Side-chain changes in a nanobody modelled against ORF41

The starting design was a 113-residue nanobody (VHH), modelled against a sequence from ORF41 that may represent a single domain.

Target sequence: MEFPGADKVIVLDTAVGGGKMKHLALRKPMPGDLRGLKLLDVIQMDAGAVANLVPRIALNGFTAQHFYQLEPADLLEVMTEVATFFTKEQLPTQ

Starting design: DVQLQASGGGSVQAGGSLRLSCVASQNISDFKVIGWYRQVPGSQRERVALIFEEAPYAAGSVEGRFTISRDNAKNSIYLQMNNLKPEDSAVYYCRALMLVDYWGQGTQVTVSS

The predicted pose of the binder on its target:
């Protein structure tokens, strides 16, 4: 499944939305997407903060309701990938 | 600055086992997420197994076959891989995430039928 414009696509182990939502396609967050949210809560993987941010940046109709249906392993992957929009990546030295 | 050194990869026949190790250059016990990802050329990295708040979480495709663990005294993260299958062939990367997202250099696992 291809999602044009997505910066990250997460494939869930367990579909949500009655089995119809197997993917979460996310674009890069913009400053306006963080209105009413604390950035540190997102970076620290607060589930409530991530649940509010995800629908604002999802390209495939993923909602907060879908978020609250996530199995624990999928929830962790979603929160990890969302948090890493805001962290520096450091690759290893060869 | 944290350096992650991955090792333990190699070639094995299907049904075999391998144990991957990742040694950090400093203490990583306070990191938010630590674990292992894998990547086949042409695909994005995929989660294999992570530890978050002291609990392990494995991808469905490896559940029951792979076990993640860590040894804080040795600043090390391990992945025990049992009952390996050809589809497990990939470069395996360790990751440690806090405010900076650190990655190891990768170790190749090749499973032949």
């Amino acid at each position: 499944m291809e999602f044009p414009g997505a910066d990250k696509v997460i494939v869930l182990d367990t579909a949500v939305g009655g089995g119809k939502m197997k993917h979460l396609a996310l674009r890069k967050p913009m400053p306006g997407d963080l209105r009413g949210l604390k950035l540190l809560d997102v970076i620290q993987m607060d589930a409530g903060a991530v649940a509010n941010l995800v629908p604002r940046i999802a390209l495939n109709g993923f909602t907060a309701q879908h978020f609250y249906q996530l199995e624990p392993a999928d929830l962790l992957e979603v929160m990890t990938e969302v948090a890493t929009f805001f962290t520096k990546e450091q690759l290893p030295t060869q | 600055d944290v350096q992650l050194q991955a090792s333990g990869g190699g070639s094995v026949q299907a049904g075999g086992s391998l144990r991957l190790s990742c040694v950090a250059s400093q203490n990583i016990s306070d990191f938010k997420v630590i674990g292992w990802y894998r990547q086949v050329p042409g695909s994005q990295r995929e989660r294999v197994a992570l530890i978050f708040e002291e609990a392990p979480y494995a991808a469905g495709s490896v559940e029951g076959r792979f076990t993640i663990s860590r040894d804080n005294a040795k600043n090390s993260i391990y992945l025990q891989m049992n009952n390996l299958k050809p589809e497990d062939s990939a470069v395996y990367y360790c990751r440690a995430l806090m405010l900076v997202d650190y990655w190891g250099q990768g170790t190749q696992v090749t499973v032949s039928s």

Residues are numbered sequentially along each chain, not by an antibody scheme. In CDR1, K32 and V33 lay against target M45, and K32 also contacted target Q44. In CDR2, L50, F52 and Y57 gathered around target L76, on a helix. Framework R47 formed salt bridges with target D13 and D74. In CDR3, R95 paired with target E81 and L97 rested on target T84 and T87, while D101 and framework W103 made backbone hydrogen bonds to the target's C-terminal loop.

All structures and effects on binding described here come from computation, not experiment. Each design was made from, and compared with, the best one so far, called the reference.

Design 1. A59L/L99I was predicted to bind worse than the starting design. CDR2 position 59 only grazed target D13 with either side chain. In CDR3, isoleucine kept faint contacts with target T87 and K88 but lost the one with I43. Such marginal differences do not explain the result.

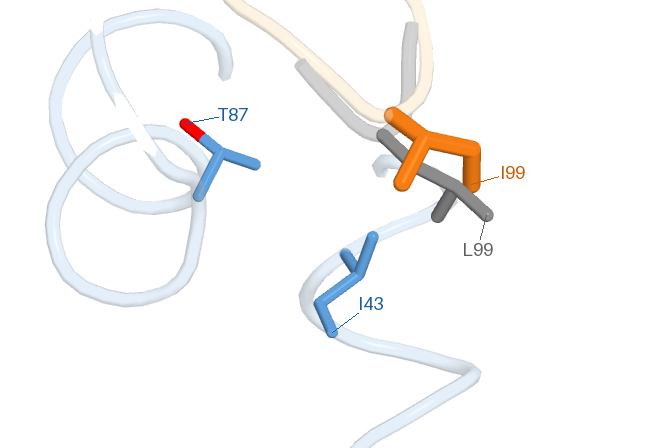
L99I near target I43 and T87, with the old side chain in gray, the new one in orange and target residues in blue. These views use one predicted model apiece and draw its polar contacts as dashes; a bond that most other predictions lack is treated as absent in the text.

Design 2. R95Y gave a much poorer predicted binder. The CDR3 arginine had formed a salt bridge with target E81, which neutral tyrosine cannot do. The new complex could not be modelled with confidence, however, so it is unclear whether the missing charge or the fit of the phenol ring was responsible.

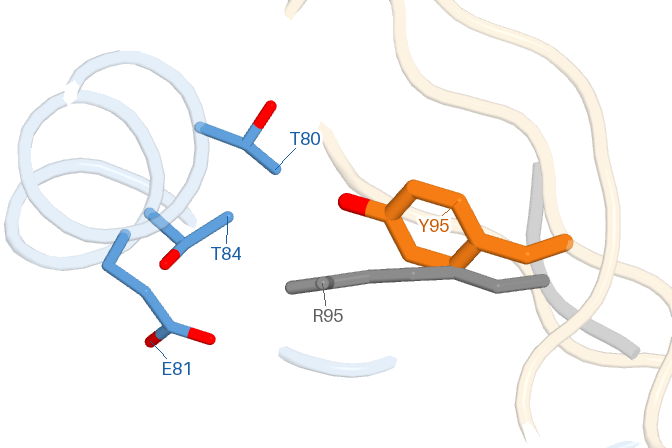
R95Y beside target T80, E81 and T84.

Design 3. With Y57M/L97H, the nanobody was predicted to bind far worse. Y57 had covered target P72, A73 and L76, and L97 had lain against target T84 and T87. A flat ring became a flexible chain and a nonpolar side chain became polar. Either could have weakened the packing, but no reliable pose emerged to distinguish them.

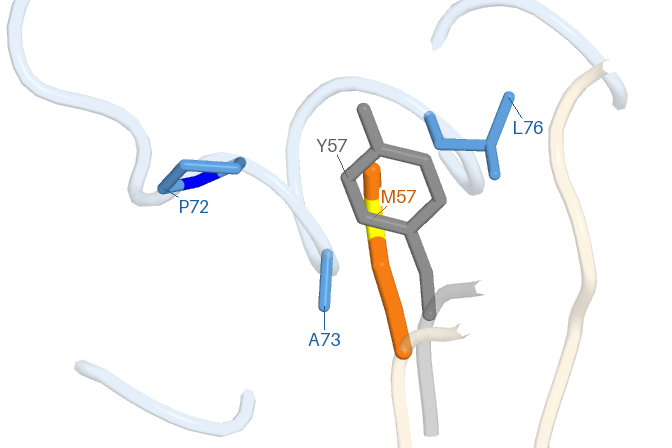
Y57M with target P72, A73 and L76.

Design 4. F52Y/D101L was also a much poorer predicted binder, and its placement was uncertain. Tyrosine added a hydroxyl to a ring that had contacted nonpolar target M45 and L76. Leucine removed a negative charge close to target E89, at a position whose backbone had bonded to target K88 and Q90. Any relief of charge repulsion was insufficient to rescue the pair.

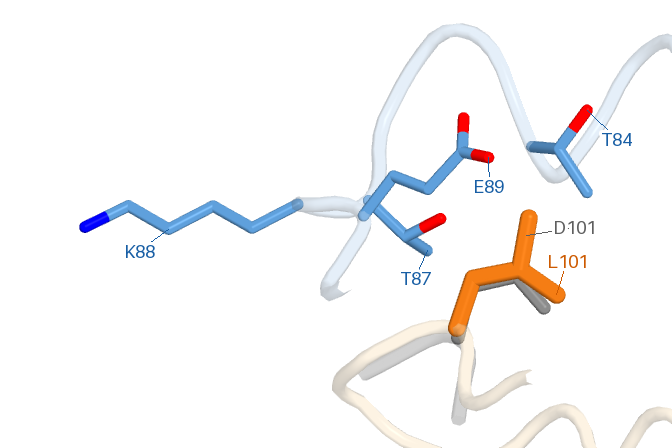
D101L near target T84, T87, K88 and E89.

Design 5. K32L/D101L was predicted to bind far worse. K32 had rested on target Q44 and M45 and hydrogen-bonded to the backbone of target Q44, a bond that leucine's side chain cannot make. Again there was no dependable model. D101L was common to this design and the previous one, which cast suspicion on it without isolating it.

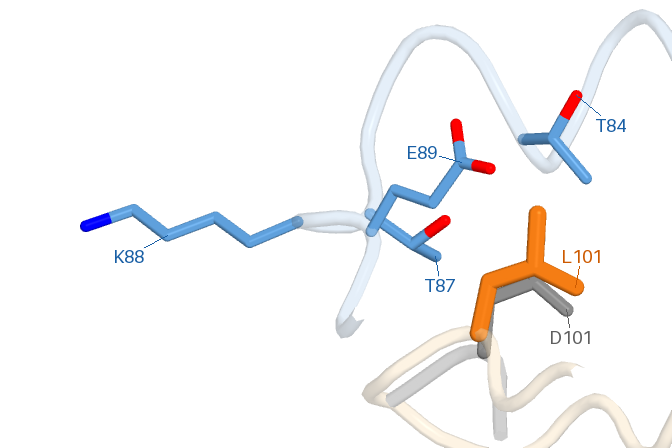
D101L with target T84, T87, K88 and E89.

Design 6. K32L alone was predicted to bind better and became the reference. Leucine gave up the hydrogen bond but stayed against target Q44 and M45, suggesting that an uncharged side chain suited this partly nonpolar spot. The comparison also traced the loss in design 5 to D101L. Because the hydrogen bonds at 101 used its backbone, aspartate may have mattered indirectly, by supporting the shape of CDR3.

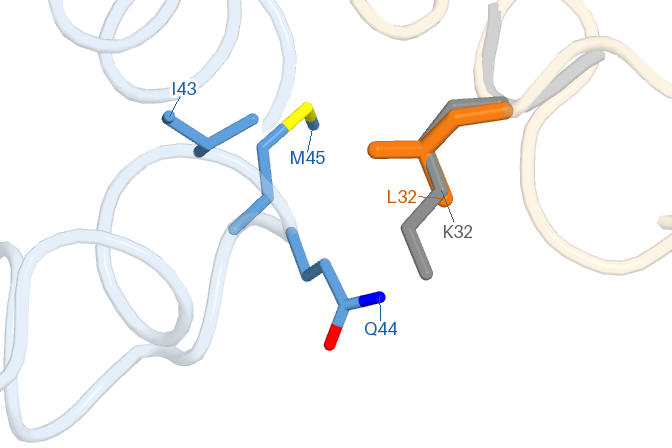
K32L against target I43, Q44 and M45.

Design 7. L32F yielded a poorer predicted binder than the new reference. Phenylalanine retained the contact with target Q44 but not that with M45, although binder R47 gained packing against target A73. In this background, the rigid ring apparently followed the surface less well than leucine did.

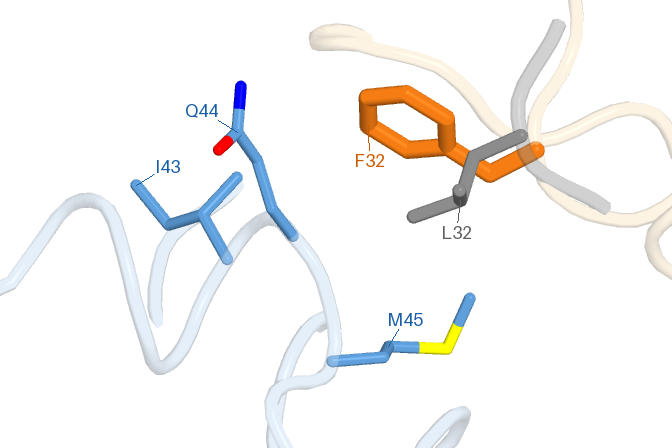
L32F beside target I43, Q44 and M45.

Design 8. Y57F was predicted to bind worse. The ring still covered target P72, A73 and L76, and binder R47 again gained contact with A73. Only a hydroxyl had been removed, and it had shown no hydrogen bond to the target, so the contacts leave the preference for tyrosine unexplained.

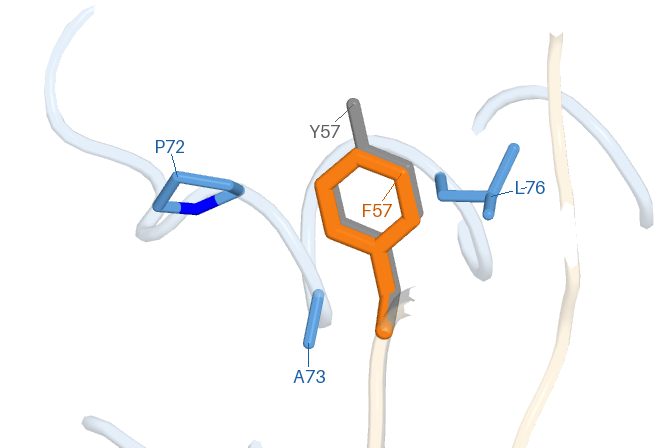
Y57F over target P72, A73 and L76.

Design 9. Y57F/L97H was a far poorer predicted binder. F57 kept the tyrosine's contacts, and H97 reached target A83 as well as T84 and T87. Framework Y37 lost a hydrogen bond to target E77 that was present in the reference, while binder R47 formed a salt bridge with E77. The drop exceeded that for Y57F alone, implicating L97H. Despite its extra contact, the polar ring probably suited the threonine methyl groups less well than leucine.

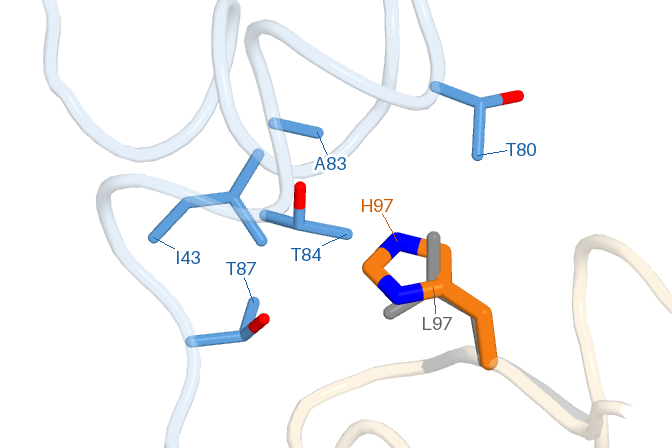
L97H among target I43, T80, A83, T84 and T87.

Design 10. The pair L32V/L97V was predicted to bind much worse and could not be placed reliably. Both changes shortened a leucine and moved its branch point next to the backbone. The valines may have fallen short of target Q44 and M45 at position 32, or T84 and T87 at position 97, but their effects could not be separated.

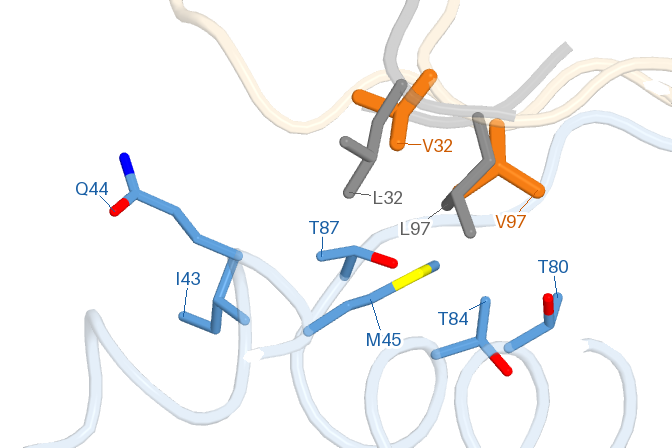
L97V and L32V with target I43, Q44, M45, T80, T84 and T87.

Design 11. V100Q/Y102L, both in CDR3, made a poorer predicted binder. Position 100 remained at the fringe of target K88 and Q90, and L102 contacted Q90 as the tyrosine had. Hydrogen bonds from binder D1 to target Q90 and binder Y37 to target E77 disappeared. These losses may have outweighed new contacts from binder R47 to target E77 and binder W103 to target L91.

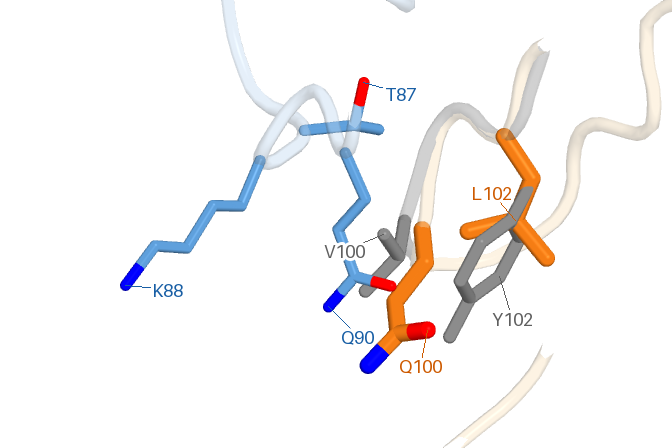
V100Q and Y102L near target T87, K88 and Q90.

Design 12. L50F/F52M was predicted to bind far worse. Both original CDR2 residues had pressed against target L76, with F52 also reaching M45. Moving the aromatic bulk from 52 to 50 preserved hydrophobicity but may have spoiled the fit around L76. The model was too uncertain to confirm this.

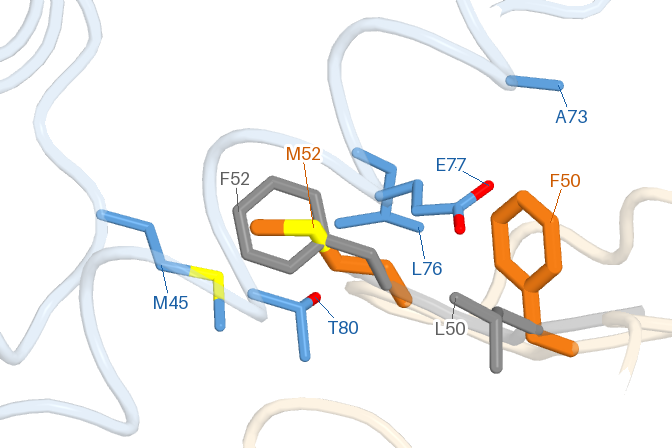
L50F and F52M with target M45, A73, L76, E77 and T80.

Design 13. F52R/E53N produced a better predicted binder and was carried forward as the reference. Arginine kept the packing on target M45 and L76 and added a hydrogen bond to the backbone of target Q44, as its hydrocarbon stem and polar tip allow. Position 53 had no persistent target contact before or after, though removing its negative charge may have contributed. Binder W103 gained target L91, and binder L32 lost target M45.

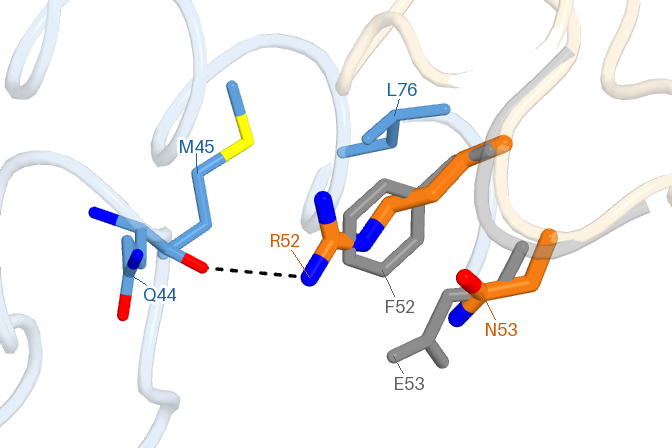
F52R and E53N near target Q44, M45 and L76.

Design 14. L50G/Y102T was a much poorer predicted binder, with no trustworthy pose. Glycine removed the side chain that had met target L76, and threonine replaced the broad ring that had lain on target Q90. Lost packing at either site was a plausible cause.

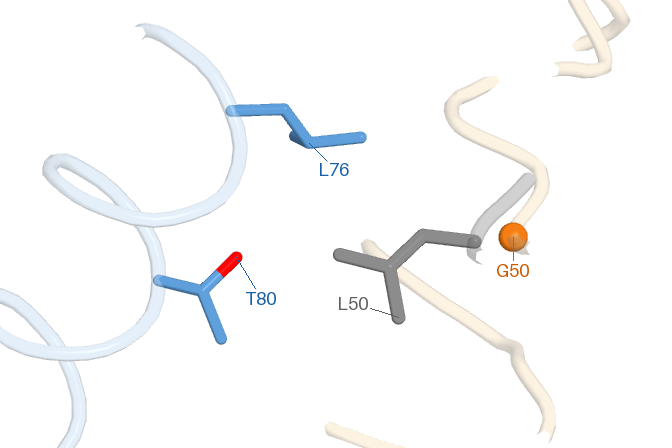
L50G beside target L76 and T80.

Design 15. L32Y/M98N was predicted to bind better and became the next reference. Tyrosine extended the contact at 32 from target Q44 to I43, whereas N98 in CDR3 only brushed target I43 and T87. Binder Y37 gained packing on target E77, and binder L97 on target M45. The wider coverage may explain the improvement, but neither change was tested alone. Phenylalanine in design 7 had not reached I43, so the hydroxyl or the altered neighbours may have mattered.

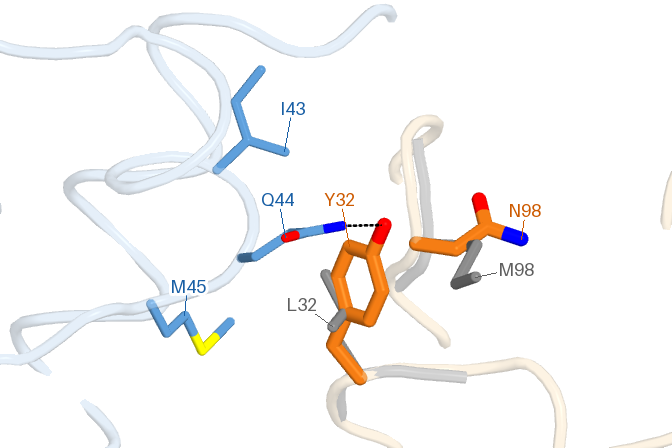
L32Y and M98N with target I43, Q44 and M45.

Design 16. The reversion R52F was predicted to bind far worse. Phenylalanine still contacted target M45 and L76 but could not hydrogen-bond to the backbone of target Q44, and the packing just gained by binder Y37 and L97 was lost. Since N53 remained, this isolated the value of arginine in the current reference.

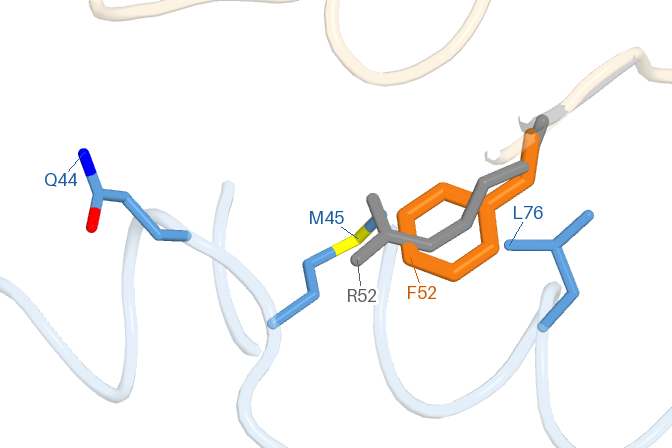
R52F against target Q44, M45 and L76.

Design 17. R95F was predicted to bind about as well as the reference and was not kept. The salt bridge to target E81 gave way to packing on target T80 and T84. Binder Y37 moved its hydrogen bond from target E77 to E81, binder R47 paired with E77, and binder D101 bonded to target T87. These gains seemed to offset the losses, which included packing by Y37 and L97. The salt bridge was therefore replaceable here; design 2 had differed in both the hydroxyl and the background.

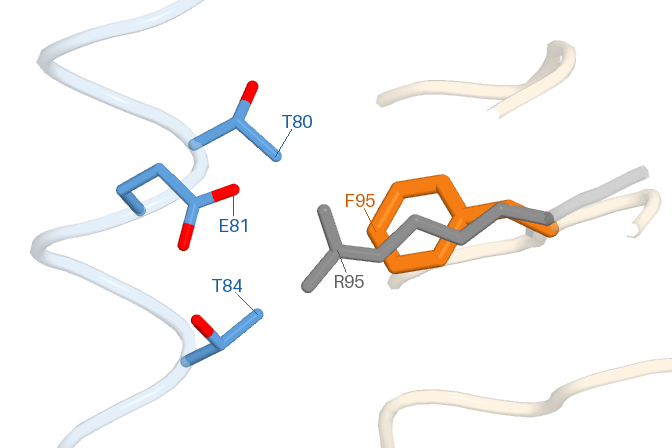
R95F beside target T80, E81 and T84.

Design 18. R52M gave a far poorer predicted binder. Like phenylalanine, methionine preserved contact with target M45 and L76 without the hydrogen bond to target Q44. Binder Y37 lost its contacts with target E77, which paired with binder R47 instead. A long, flexible side chain apparently could not stand in for arginine without the polar tip.

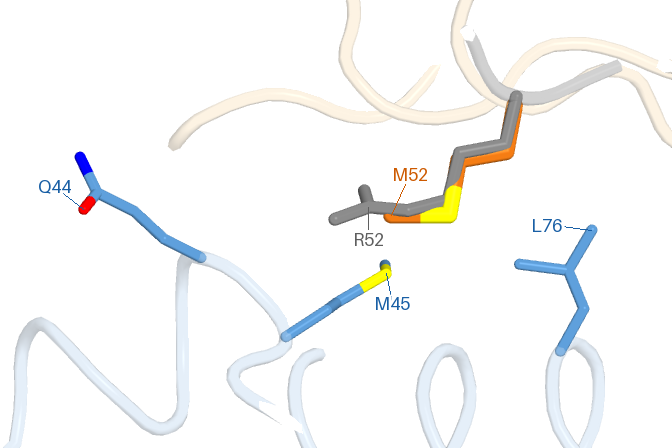
R52M with target Q44, M45 and L76.

Design 19. R52G/A59N was predicted to bind worse. Glycine only grazed target L76, and position 59 traded a faint contact with target D13 for one with A73. Binder Y37 lost target E77, which binder R47 and L50 took up, and binder Q44 lost its hydrogen bond to the backbone of target V9. The decline was smaller than with phenylalanine or methionine at 52, a difference that the contacts do not clearly explain and that may involve A59N.

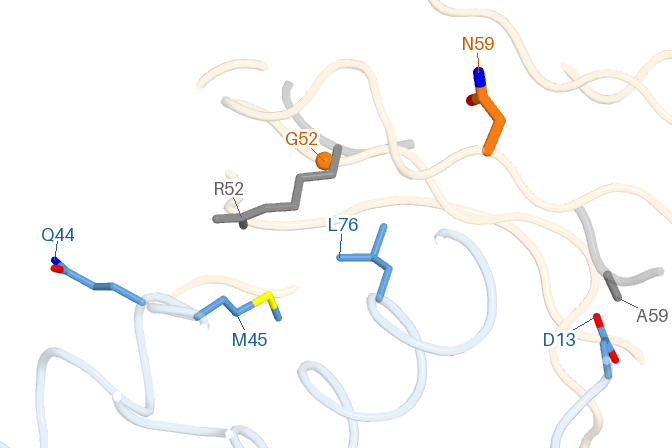
R52G and A59N near target D13, Q44, M45 and L76.

Design 15 was the best overall. It carried K32Y/F52R/E53N/M98N relative to the start, had a confidently modelled interface and was predicted to bind far better than the starting design.

Final design: DVQLQASGGGSVQAGGSLRLSCVASQNISDFYVIGWYRQVPGSQRERVALIRNEAPYAAGSVEGRFTISRDNAKNSIYLQMNNLKPEDSAVYYCRALNLVDYWGQGTQVTVSS

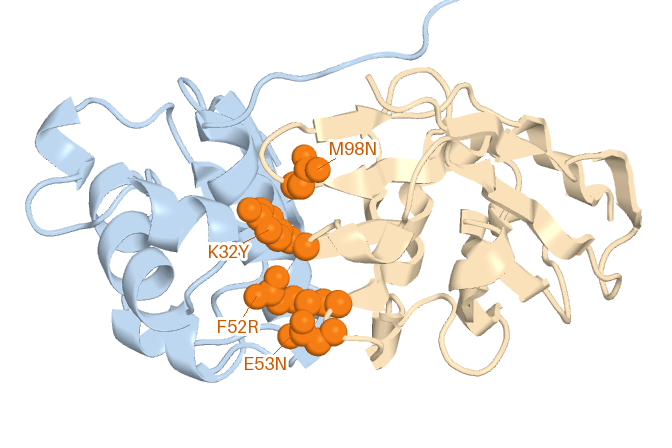
The final complex, with the target in pale blue, the binder in pale orange and side chains that differ from the start as orange spheres.

For this target, the predictions favor a binder that covers target I43, Q44, M45 and L76 while satisfying the backbone of target Q44. The clearest preference was for arginine at binder position 52, which both packed and hydrogen-bonded where phenylalanine and methionine only packed. At 32, leucine was preferred to lysine and phenylalanine, and tyrosine, together with N98, did better still once R52 and N53 were present. The predictions also favor tyrosine at 57 over target P72, A73 and L76, leucine at 97 against target T84 and T87, and aspartate at 101 despite nearby target E89. Support for keeping L50 and Y102 came only from paired changes.

Target D13, D74, E77 and E81 were met by binder R47, Y37 and R95, and binder W103 lay along the target's C-terminal loop. Of these binder positions only 95 was varied, and it accepted phenylalanine in the final background. The predictions argue against histidine at 97, leucine at 101, tyrosine at 95 in the starting background, and the pairs that shortened side chains at 32 and 97 or at 50 and 102. Neither an added contact nor the removal of a like charge was in itself enough to give a better predicted binder.